A tyrosine on an early strand of the target, a pentapeptide repeat-containing protein from Bacteroidota, marked one end of the binding site. From there, valines and isoleucines ran across neighboring strands, bordered by asparagines and charged side chains. The starting design was an 88-residue helical minibinder that faced this surface with helices 1, 2 and 5.

Target sequence: MMVEKYYLKSLSLNDLKALNGVCHFADCVIDQVELIGVFDIDVPIKMERCIINELKIHSCWFNEGITLKNCIINGYIDYQMGGHNKKPILLYQNVFTGFVNFFDCQFASRVEIVENVFVRGANLFGNLNEGFANTFESELIVSKNIGDLDLDGFGFG

Starting binder: GYSKEELAEVAFEVRDELGDDRLFVALGFVLVALLFGEESDEEFVKDLRESVREYKRGEITLEELIERFRDKYEDDYEEFKELIEEEE

The predicted pose of the binder on its target:
Amino acid sequence: MMVEKYYLKSLSLNDLKALNGVCHFADCVIDQVELIGVFDIDVPIKMERCIINELKIHSCWFNEGITLKNCIINGYIDYQMGGHNKKPILLYQNVFTGFVNFFDCQFASRVEIVENVFVRGANLFGNLNEGFANTFESELIVSKNIGDLDLDGFGFG
Amino acid sequence: GYSKEELAEVAFEVRDELGDDRLFVALGFVLVALLFGEESDEEFVKDLRESVREYKRGEITLEELIERFRDKYEDDYEEFKELIEEEE
């Protein structure tokens, strides 16, 4: 099942659970995805050709995976303390307009980050000297991305 | 003014008119300005619709279409353009 061509003011974990078996958003405009403060995310998330104003996923552990394809995500993304994914994290052909903070992520399953544009960069491969370098326990495919992925810091402010 | 639902319908219309995901991404900065920038007005919506139609008819290039809305978006598009041009 798919939600398509729809405007969502907000999308919370409770909203995702209420959709029961609906895991795919296509051609949607979403003002805010709000998952901060919820470690275990036990619903699959797939977004394709969406325009997202704020993606709030600090410390989200995507136990059922997450796929973002051909999306435009506006603003700073704080995915600090993330990873712990039991299923793949797949980011394809997206435009991230703000810095993407991957600080202190421990990725437990496959991660594919392919053909994205990181307009303000990311720290996926940065912060090596601070003991919080990201770890990748399974397959990591990172290719044909545009923008720096090895910046240091957290991207605050 | 327009409601967010009405602005989203404009974005869906632009998507349908373009028919190409890569063109949609290229116009994304204008759409973000429309959807989430300062208050959009009837003039912005009208101009965008007209410009998309002109582009589809071959009367303007994609760059010309985007440039028409330069006063609506921030430096993010300029950085994006520089990055994309460096890769080729």

All structures and effects described here were computed, and none was confirmed by experiment. Each step made one or more substitutions in the reference, meaning the best design up to that point. Substitutions always refer to the binder, and target residues are labeled as such.

## Step 1: F12->I

F12->I weakened predicted binding. In helix 1, F12 had spread over target K5, Y6, D27, C28 and V29, whereas isoleucine reached only K5. Binder F36 also lost its contact with target V29. The smaller, branched side chain probably could not cover a patch that suited a broad ring, and F12 stayed.

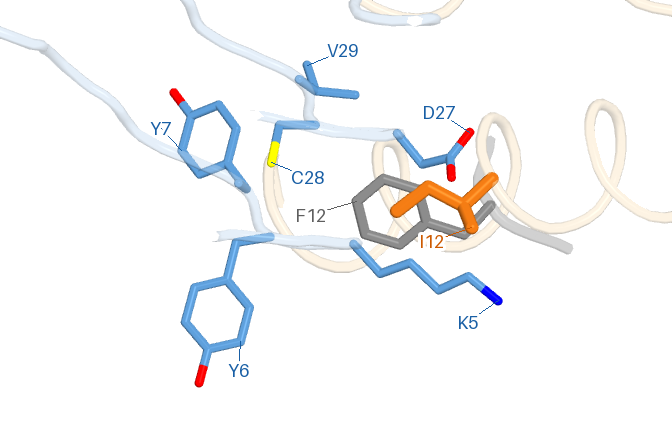
F12->I beside target K5, Y6, D27 and V29, with the old side chain in gray, the new one in orange and target residues in blue. In every panel, a dashed line is a polar contact in that particular model; some don't hold up in repeat predictions, and the text doesn't count them.

## Step 2: F80->S

Modeling suggested that, upon F80->S, the binder lost affinity for the target. F80 in helix 5 had rested against target V119, while serine made no lasting contact. Removing nonpolar cover from that valine was the likely cost.

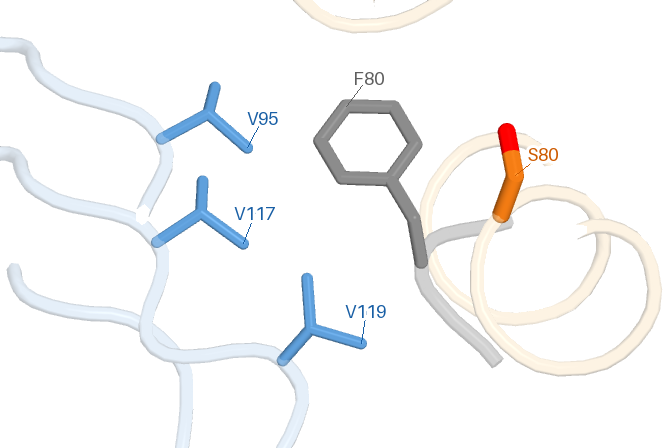
F80->S with target V95, V117 and V119.

## Step 3: K4->Y + A8->I + L35->M + E87->A

For K4->Y + A8->I + L35->M + E87->A, binding was expected to fall sharply. In the reference, K4 had met target Y7, A8 and L35 had shared target V29, L35 had also touched target I51, and E87 had reached target I146. The variant could not be placed reliably on the target. Crowding around V29 was plausible, but no single substitution could be blamed.

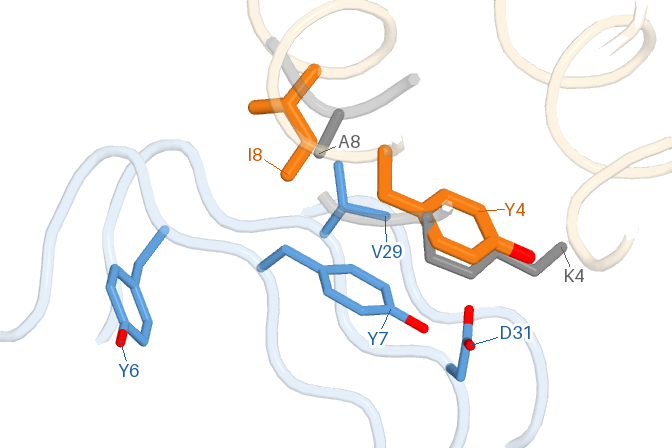
A8->I and K4->Y near target Y6, Y7, V29 and D31.

## Step 4: A8->R

Versus the reference, the A8->R variant was predicted to be much the weaker binder. The methyl group of A8 had sat directly against target V29, and with arginine there the model found no dependable arrangement of the complex. Helix 1 probably lay too close to the valine to admit a long, charged side chain.

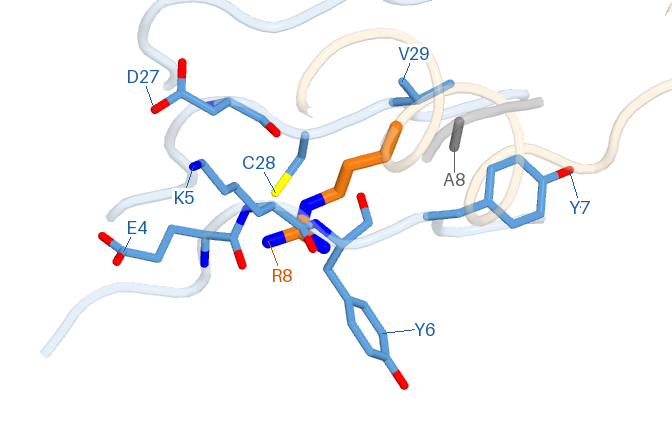
A8->R laid onto the earlier design's pose, near target Y6, Y7 and V29.

## Step 5: F36->S

F36->S on the target: a large predicted impairment. The ring of F36 in helix 2 had lain across target V29, D31 and N53, and the serine variant had no trustworthy docking position. Although that patch was partly polar, a small hydroxyl side chain apparently could not replace the ring's packing surface.

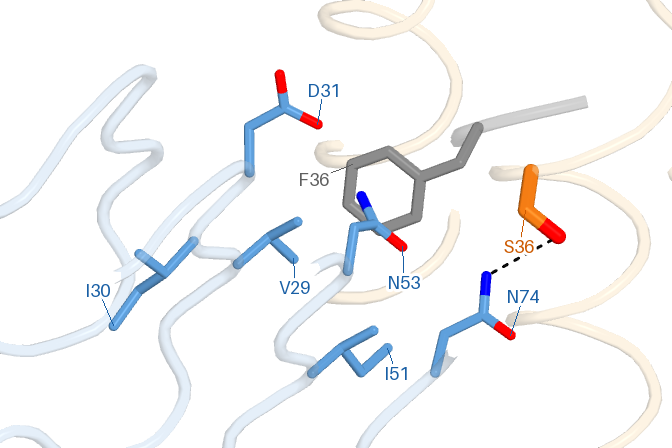
F36->S with target V29, D31, I51 and N53.

## Step 6: L31->K

The substitution modeled here was L31->K, and it appeared to impair binding severely. L31 in helix 2 had leaned on target I51, within the hydrophobic strip. With lysine, the binder's placement became uncertain. Keeping the old pose would probably have buried a charge against nonpolar side chains.

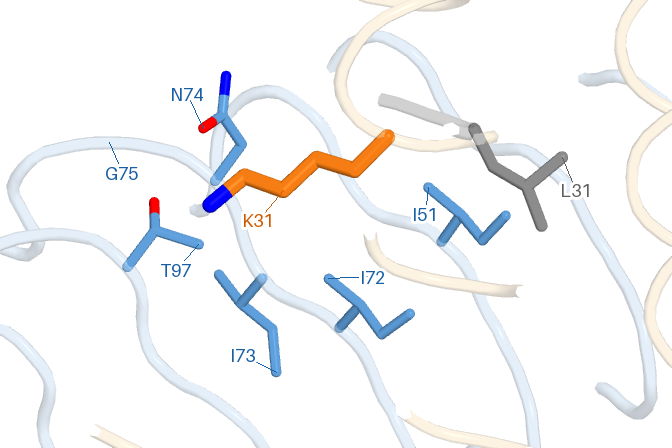
L31->K superposed on the earlier design's pose, with target I51, I72 and N74.

## Step 7: K4->L + F12->D + F36->T + D76->Y

K4->L + F12->D + F36->T + D76->Y greatly weakened modeled binding, and no reliable complex emerged. The set removed both rings flanking target V29, the charge that paired D76 with target R120, and the lysine beside target Y7. The result was consistent with steps 1 and 5, though the share of each substitution was unknown.

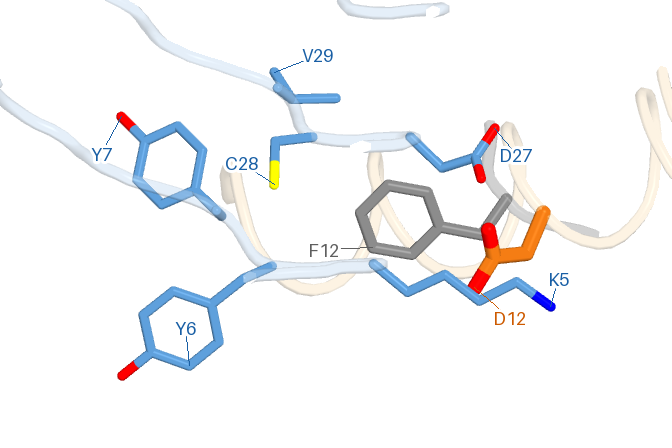
F12->D laid onto the earlier design's pose, among target K5, Y6, D27 and V29.

## Step 8: G28->L + L35->V + I84->V + E87->W

Modeling suggested that, upon G28->L + L35->V + I84->V + E87->W, the binder lost much of its affinity. G28 had only grazed target I72, while leucine engaged both I72 and V95. W87 kept target I146 and added V117, binder R15 gained a hydrogen bond to the backbone of target R49, and position 84 had no steady contact in either form.

Against those gains, V35 kept target V29 but fell short of I51, and binder F24 and L31 lost I51 as well. Uncovering this central isoleucine may have outweighed the new contacts, whichever substitution was responsible.

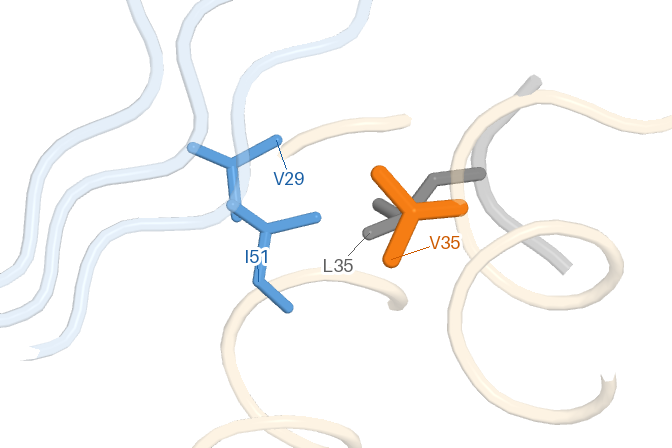
L35->V with target V29 and I51.

## Step 9: E5->F

For E5->F, the model expected binding to fall. Both glutamate and phenylalanine at this helix 1 position lay against target Y7, so the ring found no new partner. Far away, binder F80 lost target V119. The local contacts did not explain the decline.

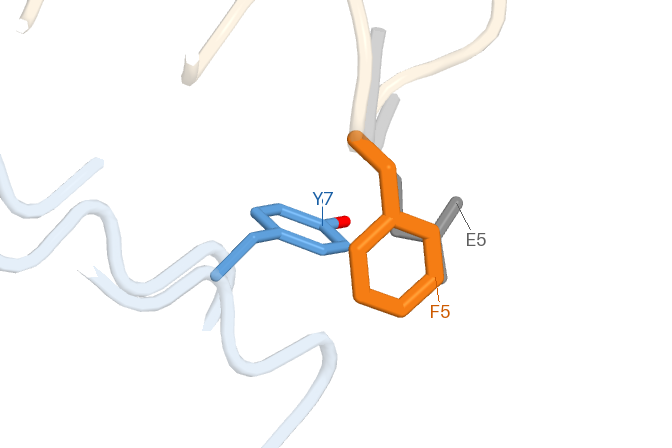
E5->F next to target Y7.

## Step 10: V32->H

Against the reference, the V32->H variant was computed to be the weaker binder. V32 in helix 2 had touched target N74, and histidine kept that contact while adding hydrogen bonds to target N53 and N74. Those bonds may not have repaid the cost of stripping water from a larger polar group. The starting design remained the reference.

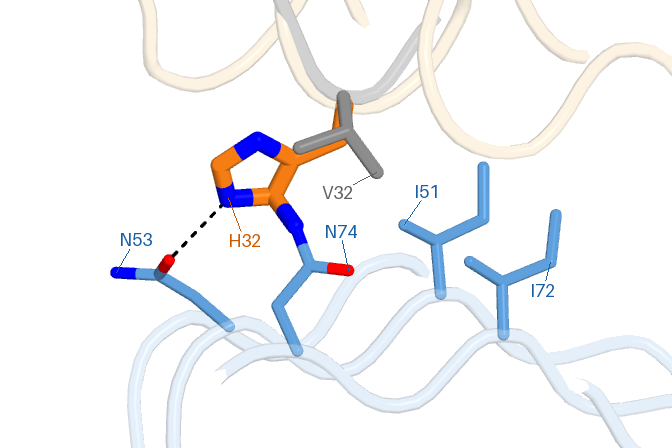
V32->H with target I51, N53, I72 and N74.

## Step 11: F24->Y + D76->L + F80->R + E87->D

F24->Y + D76->L + F80->R + E87->D amounted to a severe predicted impairment. Position 24 kept target I51 but traded I72 for R49. L76 touched target V119 and gave up the salt bridge to R120. R80 left target V119 and merely brushed V95, D87 no longer reached target I146, and binder L83 also lost V119. Helix 5 thus seemed to loosen, though the individual effects could not be separated.

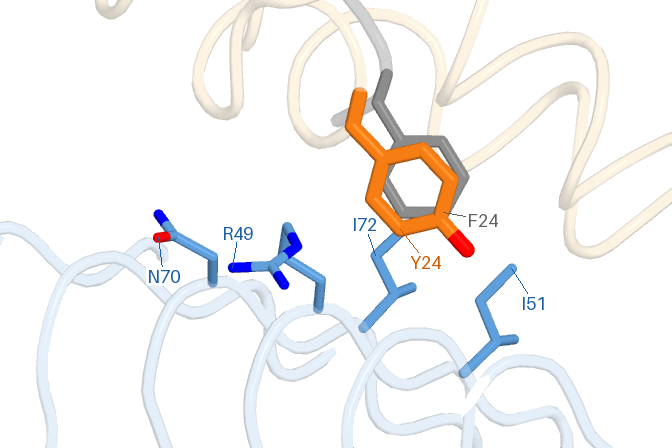
F24->Y among target R49, I51, N70 and I72.

## Step 12: F29->A

When F29->A was modeled, it appeared to leave binding about the same. F29 in helix 2 had contacted target T97 and V119, and alanine held neither. Binder D76 picked up target V119 as L83 let go of it. Unlike the rings at 12, 36 and 80, this one seemed dispensable, but the substitution was not carried forward.

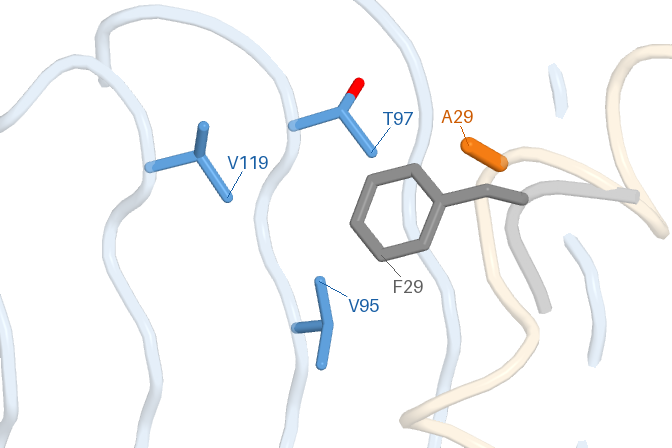
F29->A with target V95, T97 and V119.

## Step 13: E79->I

E79->I greatly improved predicted binding, and the variant became the reference. Position 79 in helix 5 touched target V119 both before and after, but now offered the valine a branched hydrocarbon in place of a charged side chain. That closer chemical match probably drove the gain. Elsewhere, binder V25 and L31 both reached target I72, and D76 gained target V119 while L83 lost it.

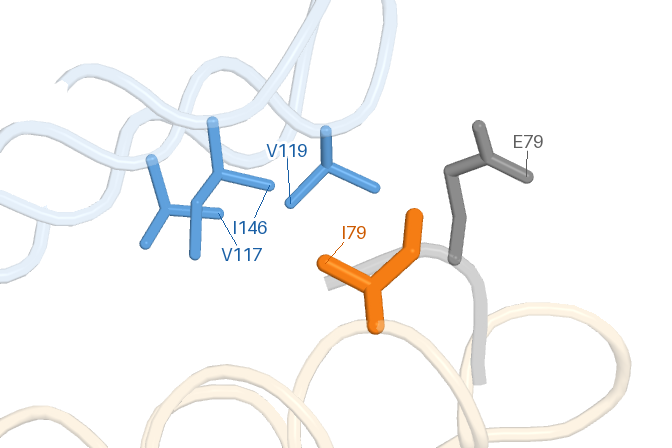
E79->I with the old binder laid onto the new pose, beside target V117, V119 and I146.

## Step 14: F12->W + V25->W + D76->Q + L83->Q

Modeling suggested that, upon F12->W + V25->W + D76->Q + L83->Q, affinity dropped steeply. W12 kept target K5 and Y6 and exchanged C28 and V29 for a hydrogen bond to the D27 backbone. W25 kept target V95 and bonded to the Q93 backbone, but left N70 and I72. Q76 still touched target V119 and R120 without the salt bridge, and Q83 only skimmed target V117 and I146, where leucine had packed. Binder L31 also lost target I72. Thinner hydrophobic packing and the missing ion pair were both plausible causes.

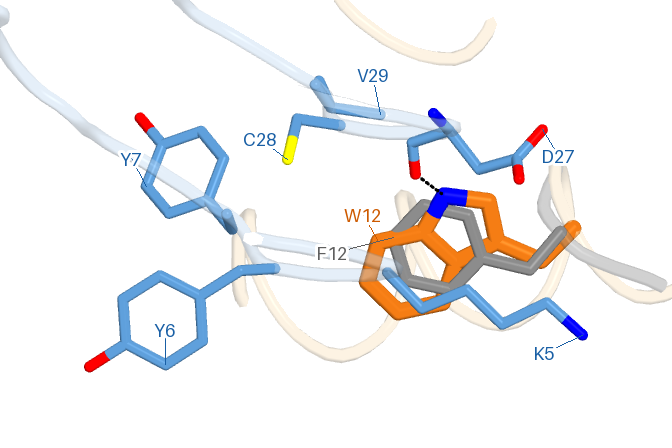
F12->W with target K5, Y6, D27, C28 and V29.

## Step 15: F12->W

For F12->W alone, the model expected binding to rise, and it joined E79->I in the reference. Tryptophan again gave up target C28 and V29, but covered K5, Y6 and D27 and hydrogen bonded to the D27 backbone. Binder K4 also gained a salt bridge to target D31. An indole offers the flat face that isoleucine lacked in step 1, plus an NH donor, which likely explained the benefit. The loss in step 14 therefore seemed to depend on the accompanying substitutions.

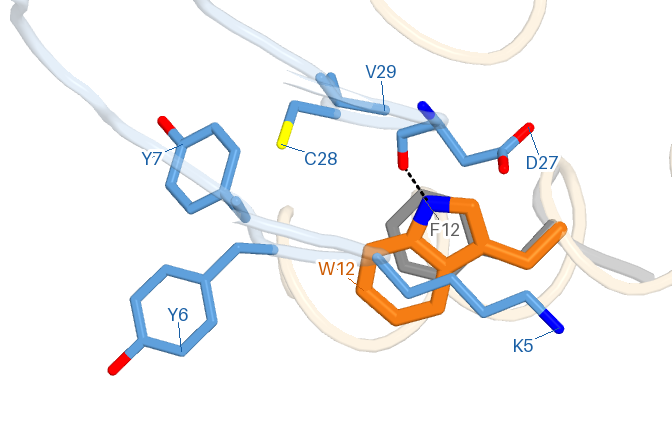
F12->W beside target K5, Y6, Y7 and D27.

## Step 16: V25->L + F29->M + V52->A + E86->S

Versus the reference, the V25->L + F29->M + V52->A + E86->S variant was predicted to be the stronger binder, and all four substitutions were kept. L25 held target N70, I72 and V95, as valine had, and extended to Q93 and N94. M29 retained target T97 but not V119. Position 52 in helix 3 still had no steady target contact, and position 86 still only grazed target I146.

Binder I79 now spanned target V117, V119 and I146, while F24 lost target R49. The longer reach of leucine and the better seating of I79 may have helped, but no substitution was tested alone.

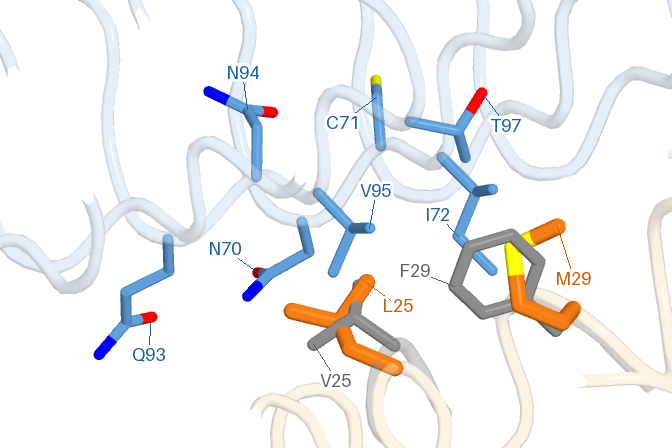
V25->L and F29->M with target N70, I72, Q93, N94, V95 and T97.

## Step 17: E82->R

E82->R on the target: a wash in the prediction, so E82 stayed. Glutamate and arginine at this helix 5 position both rested on target I146. The contact probably used the aliphatic part of either side chain, leaving the sign of the charge unimportant.

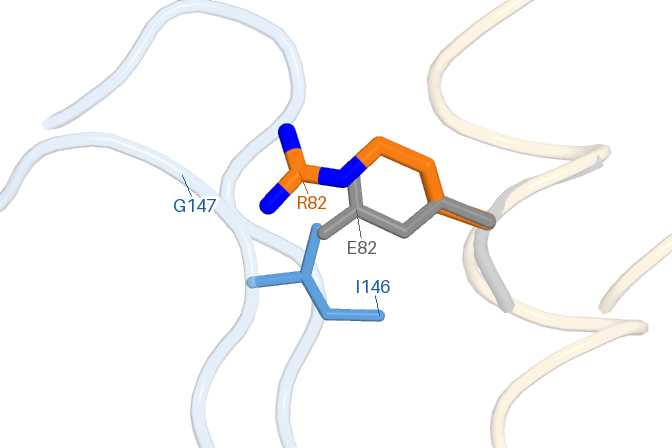
E82->R near target I146 and G147.

## Step 18: K4->L + D21->T + R22->K + L35->G

The set modeled here was K4->L + D21->T + R22->K + L35->G, and it appeared to impair binding heavily, leaving no credible pose. In the reference, D21 had formed a salt bridge with target R49, and R22 had held target E115 through both a salt bridge and a backbone hydrogen bond. K4 had met target Y7, and L35 had covered target V29 and I51. Glycine removes that cover and tends to destabilize helices, but disturbed ion pairs could also have contributed.

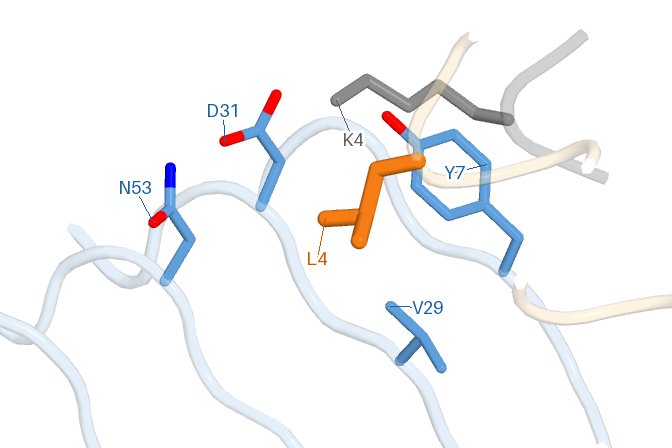
K4->L with target Y7, V29, D31 and N53.

## The resulting design

The best design was the reference from step 16, carrying F12->W + V25->L + F29->M + V52->A + E79->I + E86->S. It was predicted to bind far better than the start, with a confidently modeled interface.

Final binder: GYSKEELAEVAWEVRDELGDDRLFLALGMVLVALLFGEESDEEFVKDLRESAREYKRGEITLEELIERFRDKYEDDYEIFKELIESEE

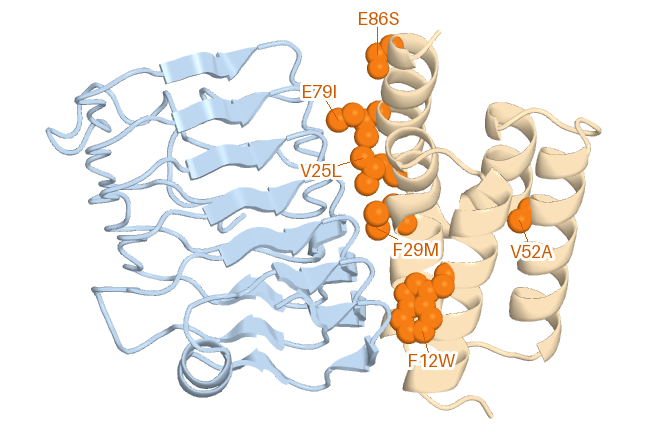
The whole final complex, with the target in pale blue, the binder in pale orange and side chains that differ from the start as orange spheres.

## What this target wants

The predictions favored continuous nonpolar cover over target V29, I51, I72, V95 and V119. On the binder, that meant a small residue at 8, a broad aromatic at 12, leucine at 31, phenylalanine at 36 and 80, and a branched hydrophobe at 79. Tryptophan did best of the residues tried at 12, where it also bonded to the target backbone. Leucines at 25 and 35 fitted the same picture, as did the salt bridges from binder D21, R22 and D76 to target R49, E115 and R120, although these positions were changed only in combination. Binder positions 29 and 82 tolerated the substitutions tried.

The predictions disfavored long, positively charged side chains at binder positions 8 and 31, smaller replacements for the rings at 12, 36 and 80, phenylalanine at 5 and histidine at 32. Extra contacts and hydrogen bonds did not rescue variants that also gave up packing on target I51 or I72.